A methionine on one of the target's helices is the landmark of this site, which also takes in charged and hydrophobic residues from neighboring helices and loops. The target is a Ref family recombination enhancement nuclease from Gammaproteobacteria, possibly just one domain of it, and the binder is a nanobody (VHH).

Target sequence: MSRKQKTKTEKQHLADVAELGCIACRMDGFIEFGECQATPHHITTGKGMGEMRSDFETIPLCYEHHQGKTISVHGTPEKFRMTFGKETDLLELTKQDLKELRAQKIGG

Starting nanobody: EVQLVESGGGLVQPGGSLRLSCAASGRTSGIIFMGWYRQAPGKGRELVAGIGTILGGTGYADSVKGRFTISRDNAKNTLYLQMNSLRPEDTAVYYCAFDKPIFDYTDEEGYVYWGQGTLVTVSS

Backbone model:
Amino acid sequence: MSRKQKTKTEKQHLADVAELGCIACRMDGFIEFGECQATPHHITTGKGMGEMRSDFETIPLCYEHHQGKTISVHGTPEKFRMTFGKETDLLELTKQDLKELRAQKIGG
Amino acid sequence: EVQLVESGGGLVQPGGSLRLSCAASGRTSGIIFMGWYRQAPGKGRELVAGIGTILGGTGYADSVKGRFTISRDNAKNTLYLQMNSLRPEDTAVYYCAFDKPIFDYTDEEGYVYWGQGTLVTVSS
């Protein structure tokens, strides 16, 4: 599949997701928004085969929770799910966090 | 600094039941995941059942769903595995393991505390 160039809205959404910081680190209760550097992870749960991944269906994960050996979505997916929940649940939390982040930028 | 001691293993006939216990001592605060793993002869160690402590979510390997139940007693710092309808292919050494948060680890401690294991043999 050829790669499609992202729109400004898609780029801004991914930047906002990354700005939240790793959702798994934050659920541990250790850090606030913006701590623990993260990249957007496109969820795979709830998607049919062949359906394009949406940049709006991303959750923020640090390297260790994204691809690490101990507890991560790719390295140990069931352990990750048991600890932090389903990707779809984390997506809903991410949407809630994005609303809060964006409100702080406007009202703050 | 966390010590884990498994117990409850033994010899049981197919169709029988066993309850494994994992008693934890030492500094058990901050643990984010607790699980039972097993290793059969000639195979790798596999996660059988687990509990996340943040959300309390549980999960099971497909081979044991409906037959095994994981539970915990926070007051006693004990993790349990109730194993029902046991089969010969459940024969393995069973280990409990407790995970710390990844950013709370040191190189010397590692990420996971392991017990010594308890043998379960399912045989006629």
């Amino acid at each position: 599949m050829s790669r499609k160039q992202k729109t400004k809205t898609e780029k801004q959404h991914l930047a906002d997701v990354a700005e939240l910081g790793c959702i798994a680190c934050r659920m541990d209760g250790f850090i606030e928004f913006g701590e623990c550097q993260a990249t957007p992870h496109h969820i795979t749960t709830g998607k049919g085969m062949g359906e394009m991944r949406s940049d709006f269906e991303t959750i923020p994960l640090c390297y260790e929770h994204h691809q690490g050996k101990t507890i991560s979505v790719h390295g140990t997916p069931e352990k990750f799910r048991m600890t932090f929940g389903k990707e779809t649940d984390l997506l809903e939390l991410t949407k809630q966090d994005l609303k809060e982040l964006r409100a702080q930028k406007i009202g703050g | 600094e966390v010590q884990l001691v498994e117990s409850g293993g033994g010899l049981v006939q197919p169709g029988g039941s066993l309850r494994l216990s994992c008693a934890a001592s030492g500094r058990t605060s901050g643990i984010i995941f607790m699980g039972w793993y097993r290793q059969a002869p000639g195979k790798g160690r596999e996660l059988v059942a687990g509990i996340g402590t943040i959300l309390g979510g549980t999960g099971y390997a497909d081979s044991v769903k409906g037959r095994f139940t994981i539970s915990r007693d926070n007051a006693k710092n004990t993790l349990y595995l109730q194993m029902n309808s046991l089969r010969p292919e459940d024969t393995a050494v069973y280990y409990c393991a407790f995970d710390k948060p990844i950013f709370d680890y040191t190189d010397e401690e590692g990420y996971v505390y392991w017990g010594q294991g308890t043998l379960v043999t399912v045989s006629s």

All structures and outcomes here are computed from models of the complex and its interface, and none is measured. Numbering is sequential along each chain and follows no antibody scheme.

At the start, that methionine, M82, lies against F33 in the binder's CDR1 and L47 in its framework. In CDR2, I54 and L55 cover the target's M27 and F84. CDR3 brings D99 to the target's K79, I102 to E64 and H65, F103 to D28 and Y111 to T70. Each step alters the best design so far and is judged against it.

The first step, G59I, gives a much poorer predicted binder. This CDR2 glycine only grazes the target's R81 and M82, and with isoleucine in its place the model finds no reliable binding arrangement. A branched side chain may be too bulky here, or the backbone may need glycine's freedom. The starting design stays.

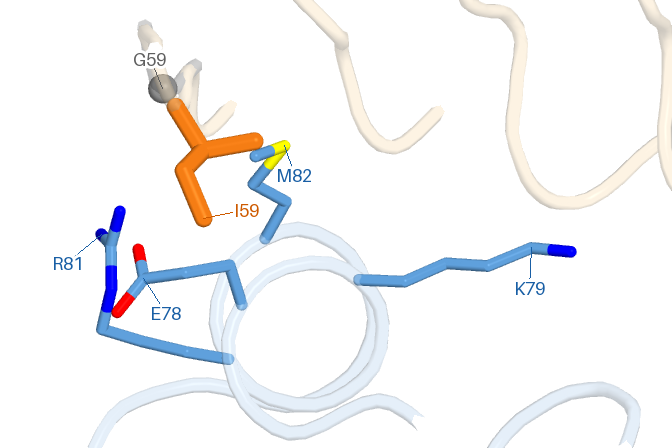
G59I laid onto the earlier pose near the target's R81 and M82, with the old side chain gray, the new one orange and target residues blue. Only one of the repeated predictions is pictured each time, with dashes for its possible hydrogen bonds; some don't hold up in repeat predictions, and the text doesn't count them.

With D99E, predicted binding is weaker. The CDR3 aspartate forms a salt bridge with the target's K79. Glutamate keeps the charge and adds one methylene, yet the complex can no longer be modelled with confidence. Reach and geometry seem to matter as well as charge, and the aspartate is kept.

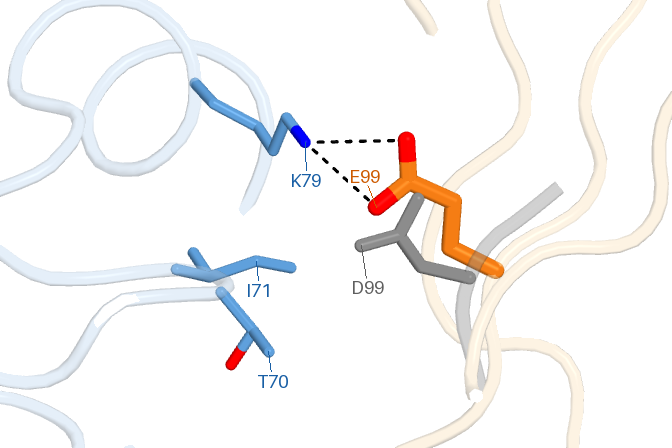
D99E beside the target's T70, I71 and K79.

P101S/F103L is computed to be strongly favorable. In CDR3, P101 hardly meets the target's D28, whereas serine makes a hydrogen bond to it, as suits a small donor facing a carboxylate. Leucine at 103 keeps the phenylalanine's contact with D28 and also reaches the target's F30, a natural partner for a hydrophobic side chain. The two changes arrive together, so neither can take the credit alone. Both are carried forward in the best design so far.

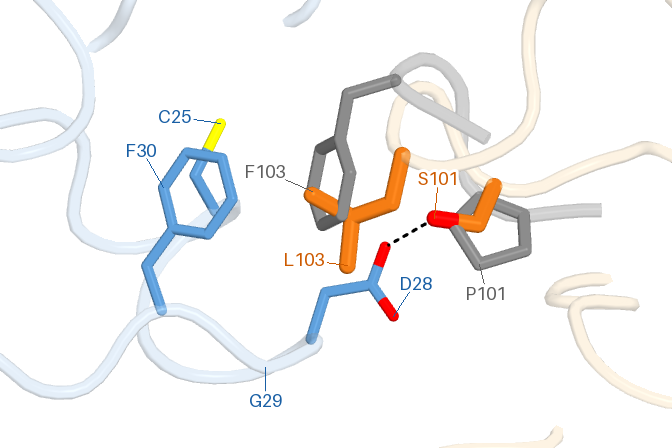
P101S/F103L with the target's C25, D28, G29 and F30.

G52D makes predicted binding much weaker. The CDR2 glycine sits at the edge of contact with the target's M82 and T83. Aspartate presses against T83, while the binder's I32 loses its hold on that residue. New contacts appear, from the binder's L47 to the target's E78 and M82 and from D99 to K79, but they do not compensate. Pushing a charged side chain into a tight spot probably shifts the fit. The change is dropped.

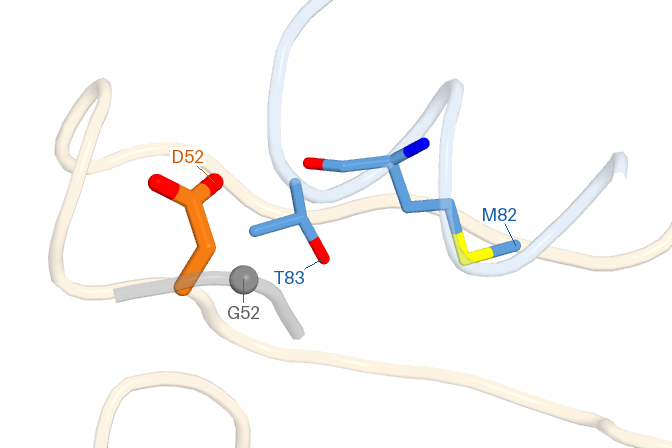
G52D next to the target's M82 and T83.

I32T/G52F yields a far poorer predicted binder. In CDR1, I32 rests against the target's D28, T83 and F84, and threonine offers less hydrophobic surface. At binder position 52, a large ring replaces the glycine beside the target's M82 and T83. No dependable placement emerges. Crowding at 52 would agree with the aspartate result, but either change could contribute, and neither is kept.

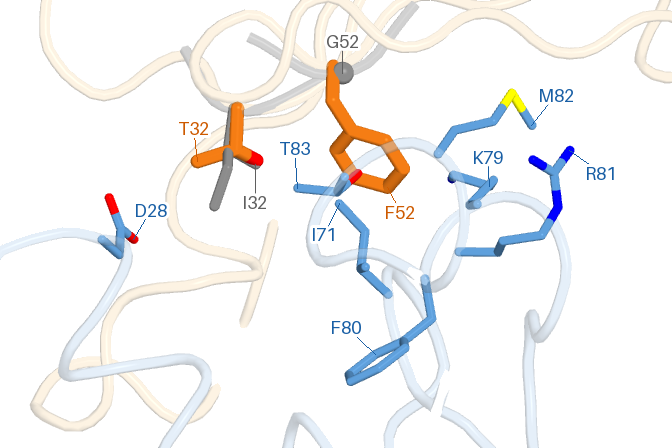
I32T/G52F laid onto the earlier pose, near the target's D28, M82 and T83.

G50R is computed to be highly unfavorable. This CDR2 glycine just brushes the target's M82, and the arginine variant has no trustworthy docked structure. Arginine may simply be too large, and its charge could be unwelcome near the target's K79 and R81. Glycine stays.

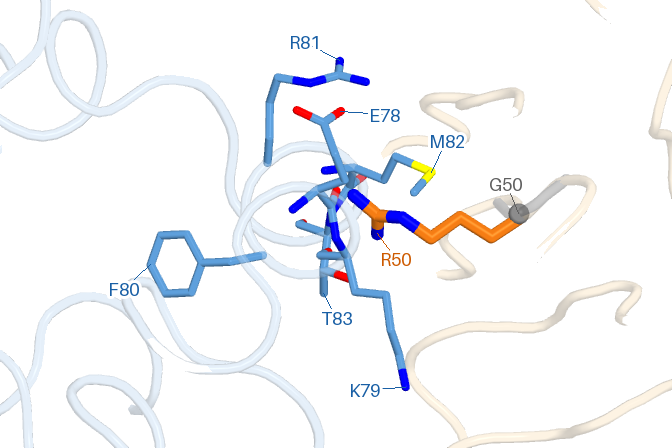
G50R laid onto the earlier pose, among the target's E78, K79, R81 and M82.

Predicted binding is also much weaker with G50L. Leucine is uncharged and would ordinarily pair well with the target's M82, but again the model cannot settle on a complex, and the change is discarded. Size is therefore a likelier common cause than charge: the glycine's faint contact may mean that it leaves room for the methionine.

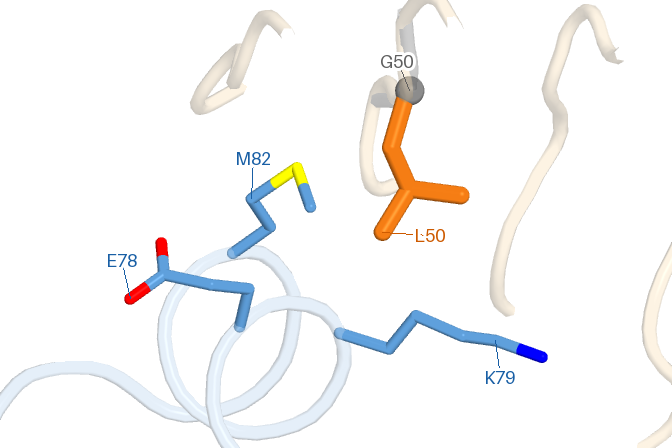
G50L laid onto the earlier pose, near the target's E78, K79 and M82.

The CDR3 pair Y105V/V112E is a poorer predicted binder. Y105 makes a hydrogen bond to the target's T70, while the shorter, nonpolar valine holds no consistent contact. Position 112 stays peripheral, skimming the target's T70 as valine and K79 as glutamate, with no salt bridge. The binder's I54 gains contact with T83, and D99 with T70. The lost hydrogen bond is a plausible cost, though this step does not isolate it. Neither change is kept.

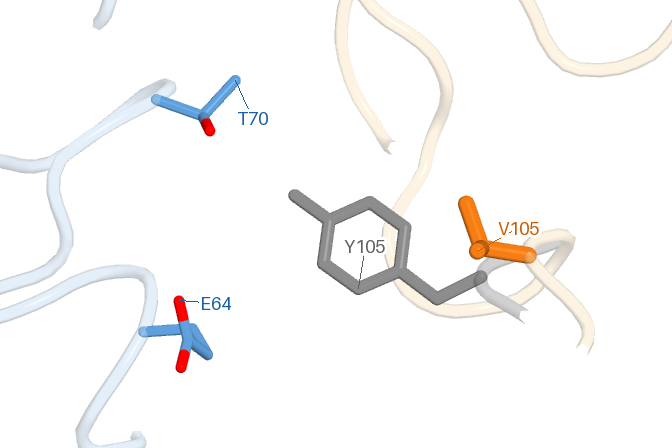
Y105V beside the target's E64 and T70.

F33A/G52L is computed to be very unfavorable. The binder's F33 spreads its ring over the target's I71, K79 and M82, a surface that alanine cannot cover. Leucine meanwhile adds bulk at 52, close to the target's M82 and T83, and the resulting complex is too uncertain to interpret. Because a side chain at 52 can be costly by itself, this says little about F33 alone. Both changes are set aside.

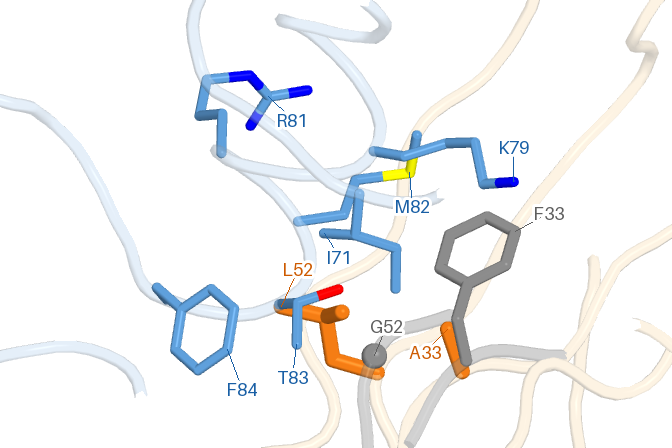
F33A/G52L laid onto the earlier pose, near the target's I71, K79, M82 and T83.

G57F/I102L leaves predicted binding about the same. In CDR2, G57 has a backbone-to-backbone hydrogen bond with the target's M82, which phenylalanine exchanges for close contact with M82 and G85. In CDR3, I102 touches the target's C25, E64 and H65, but leucine retains only H65, and the binder's Y111 comes away from T70. A gain in one loop may offset a loss in the other, or both may be near neutral. The best design so far is unchanged.

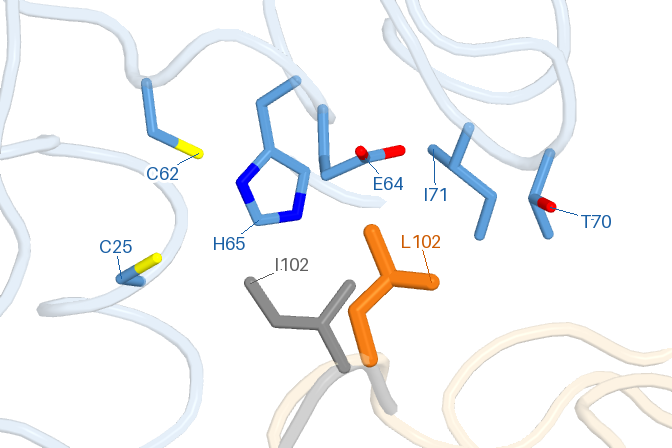
I102L with the target's C25, E64 and H65.

With I54L/T58D in CDR2, the nanobody is a much poorer predicted binder. I54 spans the target's M27, D28 and F84, whereas leucine keeps F84 and trades the other two for T83. Position 58 is only marginally in touch with the target's R81 and M82 as either residue, so the new acid finds no salt bridge. The target's T70 also swaps the binder's Y111 for I102. Isoleucine's branching may fit this patch better, but the aspartate could share the blame. The pair is dropped.

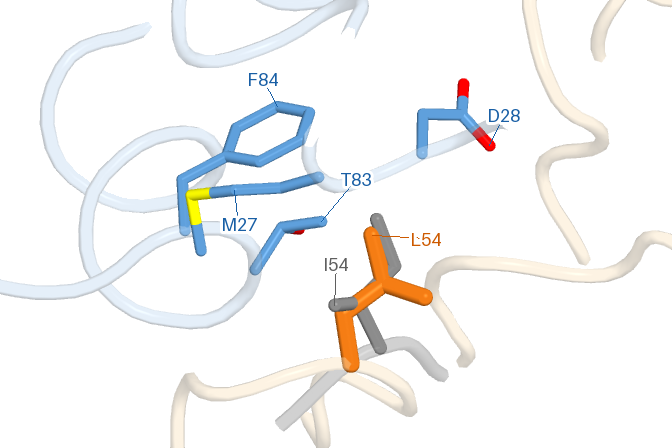
I54L among the target's M27, D28, T83 and F84.

G52I is computed to be strongly unfavorable. Isoleucine replaces the glycine next to the target's M82 and T83, and no convincing binding mode remains. This single change shows that a hydrophobic side chain fares badly here, as the acidic one does. All the variants at binder position 52 fit the inference that space is too tight, and glycine is retained.

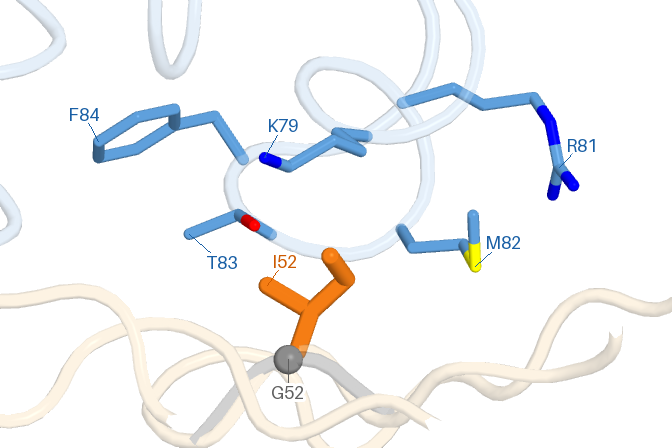
G52I laid onto the earlier pose, close to the target's M82, T83 and F84.

F33W/L103N is computed to be roughly neutral. Tryptophan in CDR1 meets the same target residues as phenylalanine: I71, K79 and M82. Asparagine in CDR3 stays against the target's F30 but gives up leucine's contact with D28. Both positions appear to allow some latitude, unless opposing effects cancel. With no clear gain, F33 and L103 remain.

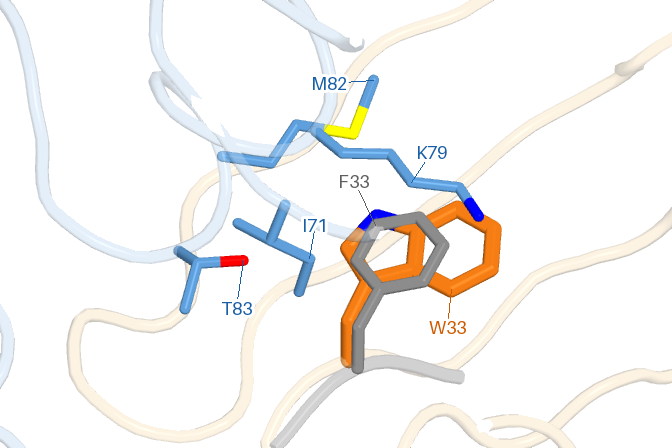
F33W against the target's I71, K79 and M82.

Predicted binding is far weaker with S101H. Histidine keeps the serine's hydrogen bond to the target's D28 and also leans on D28 and F30, while the binder's T58 gains a backbone hydrogen bond to R81. The only contact lost is between the binder's L103 and D28. The ring may crowd its neighbor, but the contacts do not explain so large a drop. Serine is kept.

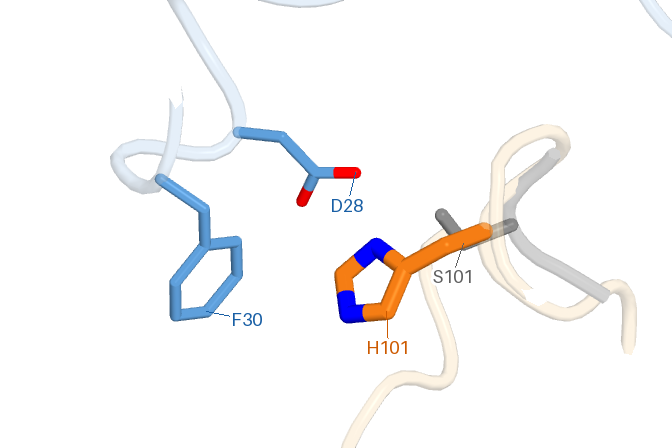
S101H facing the target's D28 and F30.

S101D/Y105F produces a much poorer predicted binder. Aspartate at 101 forms a hydrogen bond to the target's H65, but puts a negative charge close to D28, where serine made a hydrogen bond. Phenylalanine at 105 lacks tyrosine's hydroxyl and loses the bond to the target's T70, along with any stable contact. The binder's L103 and Y111 also leave D28 and T70, respectively. Repulsion and lost hydrogen bonding are both credible causes, and neither change goes forward.

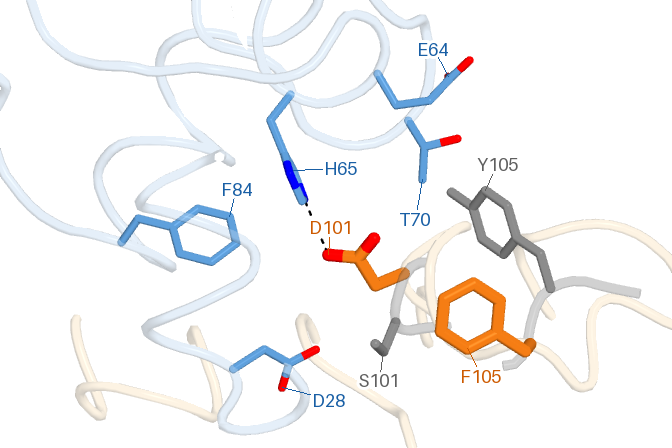
S101D/Y105F with the target's D28, H65 and T70.

I54R is computed to be very unfavorable. The CDR2 isoleucine nestles against the target's M27, D28 and F84. Arginine could in principle pair with D28, but the model gives it no secure placement. The methionine and phenylalanine probably call for a compact hydrophobic partner, so isoleucine stays.

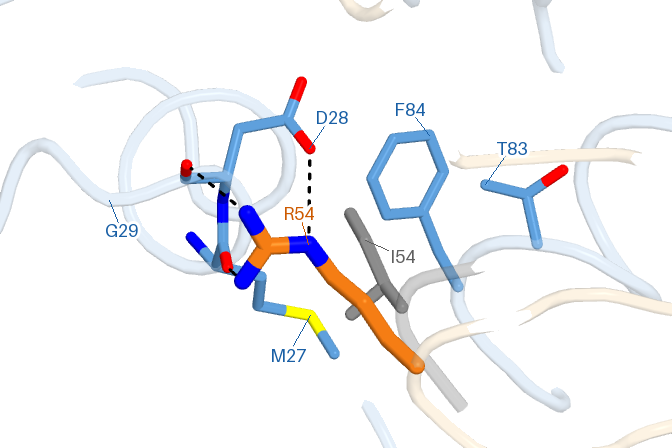
I54R laid onto the earlier pose, near the target's M27, D28 and F84.

G57L gives a better predicted binder. The CDR2 glycine's backbone hydrogen bond with the target's M82 gives way to leucine lying against that residue, and the binder's T58 gains a backbone hydrogen bond to R81. That bond also appears with S101H, so it does not ensure a gain. Hydrophobic contact with the methionine is a likely contributor, and the tolerance of phenylalanine in G57F/I102L likewise suggests room here. The change is kept.

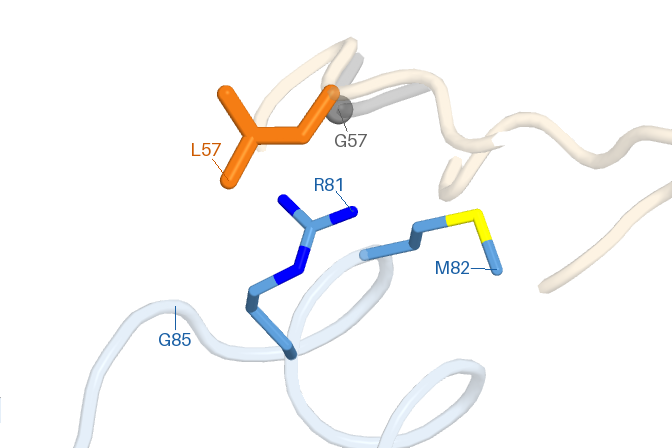
G57L beside the target's R81, M82 and G85.

The best design overall carries G57L/P101S/F103L. Its predicted binding is much stronger than that of the starting nanobody, and its interface is modelled with moderate confidence.

Final nanobody: EVQLVESGGGLVQPGGSLRLSCAASGRTSGIIFMGWYRQAPGKGRELVAGIGTILGLTGYADSVKGRFTISRDNAKNTLYLQMNSLRPEDTAVYYCAFDKSILDYTDEEGYVYWGQGTLVTVSS

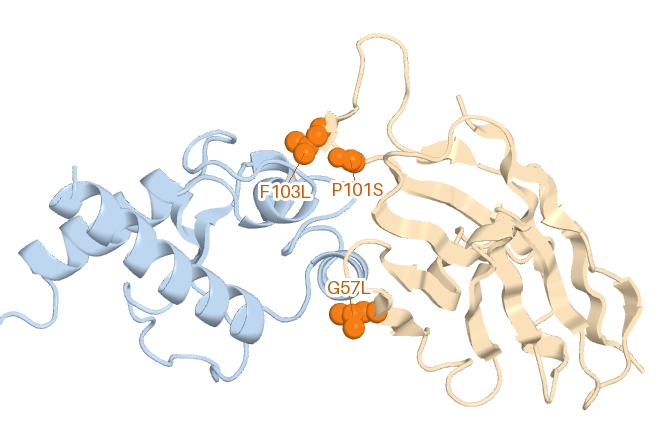
The whole final complex, with the target pale blue, the binder pale orange and side chains that differ from the start as orange spheres.

The predictions favor hydrophobic cover for the target's M82, supplied by an aromatic ring at binder position 33 and leucine at 57. The target's M27 and F84 are served by the binder's I54 and L55, with I32 against I71 and T83. In CDR3, I102 covers the target's C25, E64 and H65, and L103 meets C25, D28 and F30, though both positions seem to accept some variation.

On the polar side, the models favor aspartate over glutamate at binder position 99 for the salt bridge to the target's K79, which the framework's Y37 and L47 also contact. The target's D28 appears to suit a small, uncharged donor such as serine at 101. Tyrosine at 105 supplies a hydrogen bond to the target's T70, although its value is only tested alongside other changes.

The predictions argue against histidine or an acid at binder position 101, arginine at 54, and replacing the glycines at 50, 52 and 59. Those glycines hardly touch the target, yet every variant that puts a side chain there is a much poorer predicted binder. Of the CDR2 glycines tested, only 57 is computed to benefit from a side chain.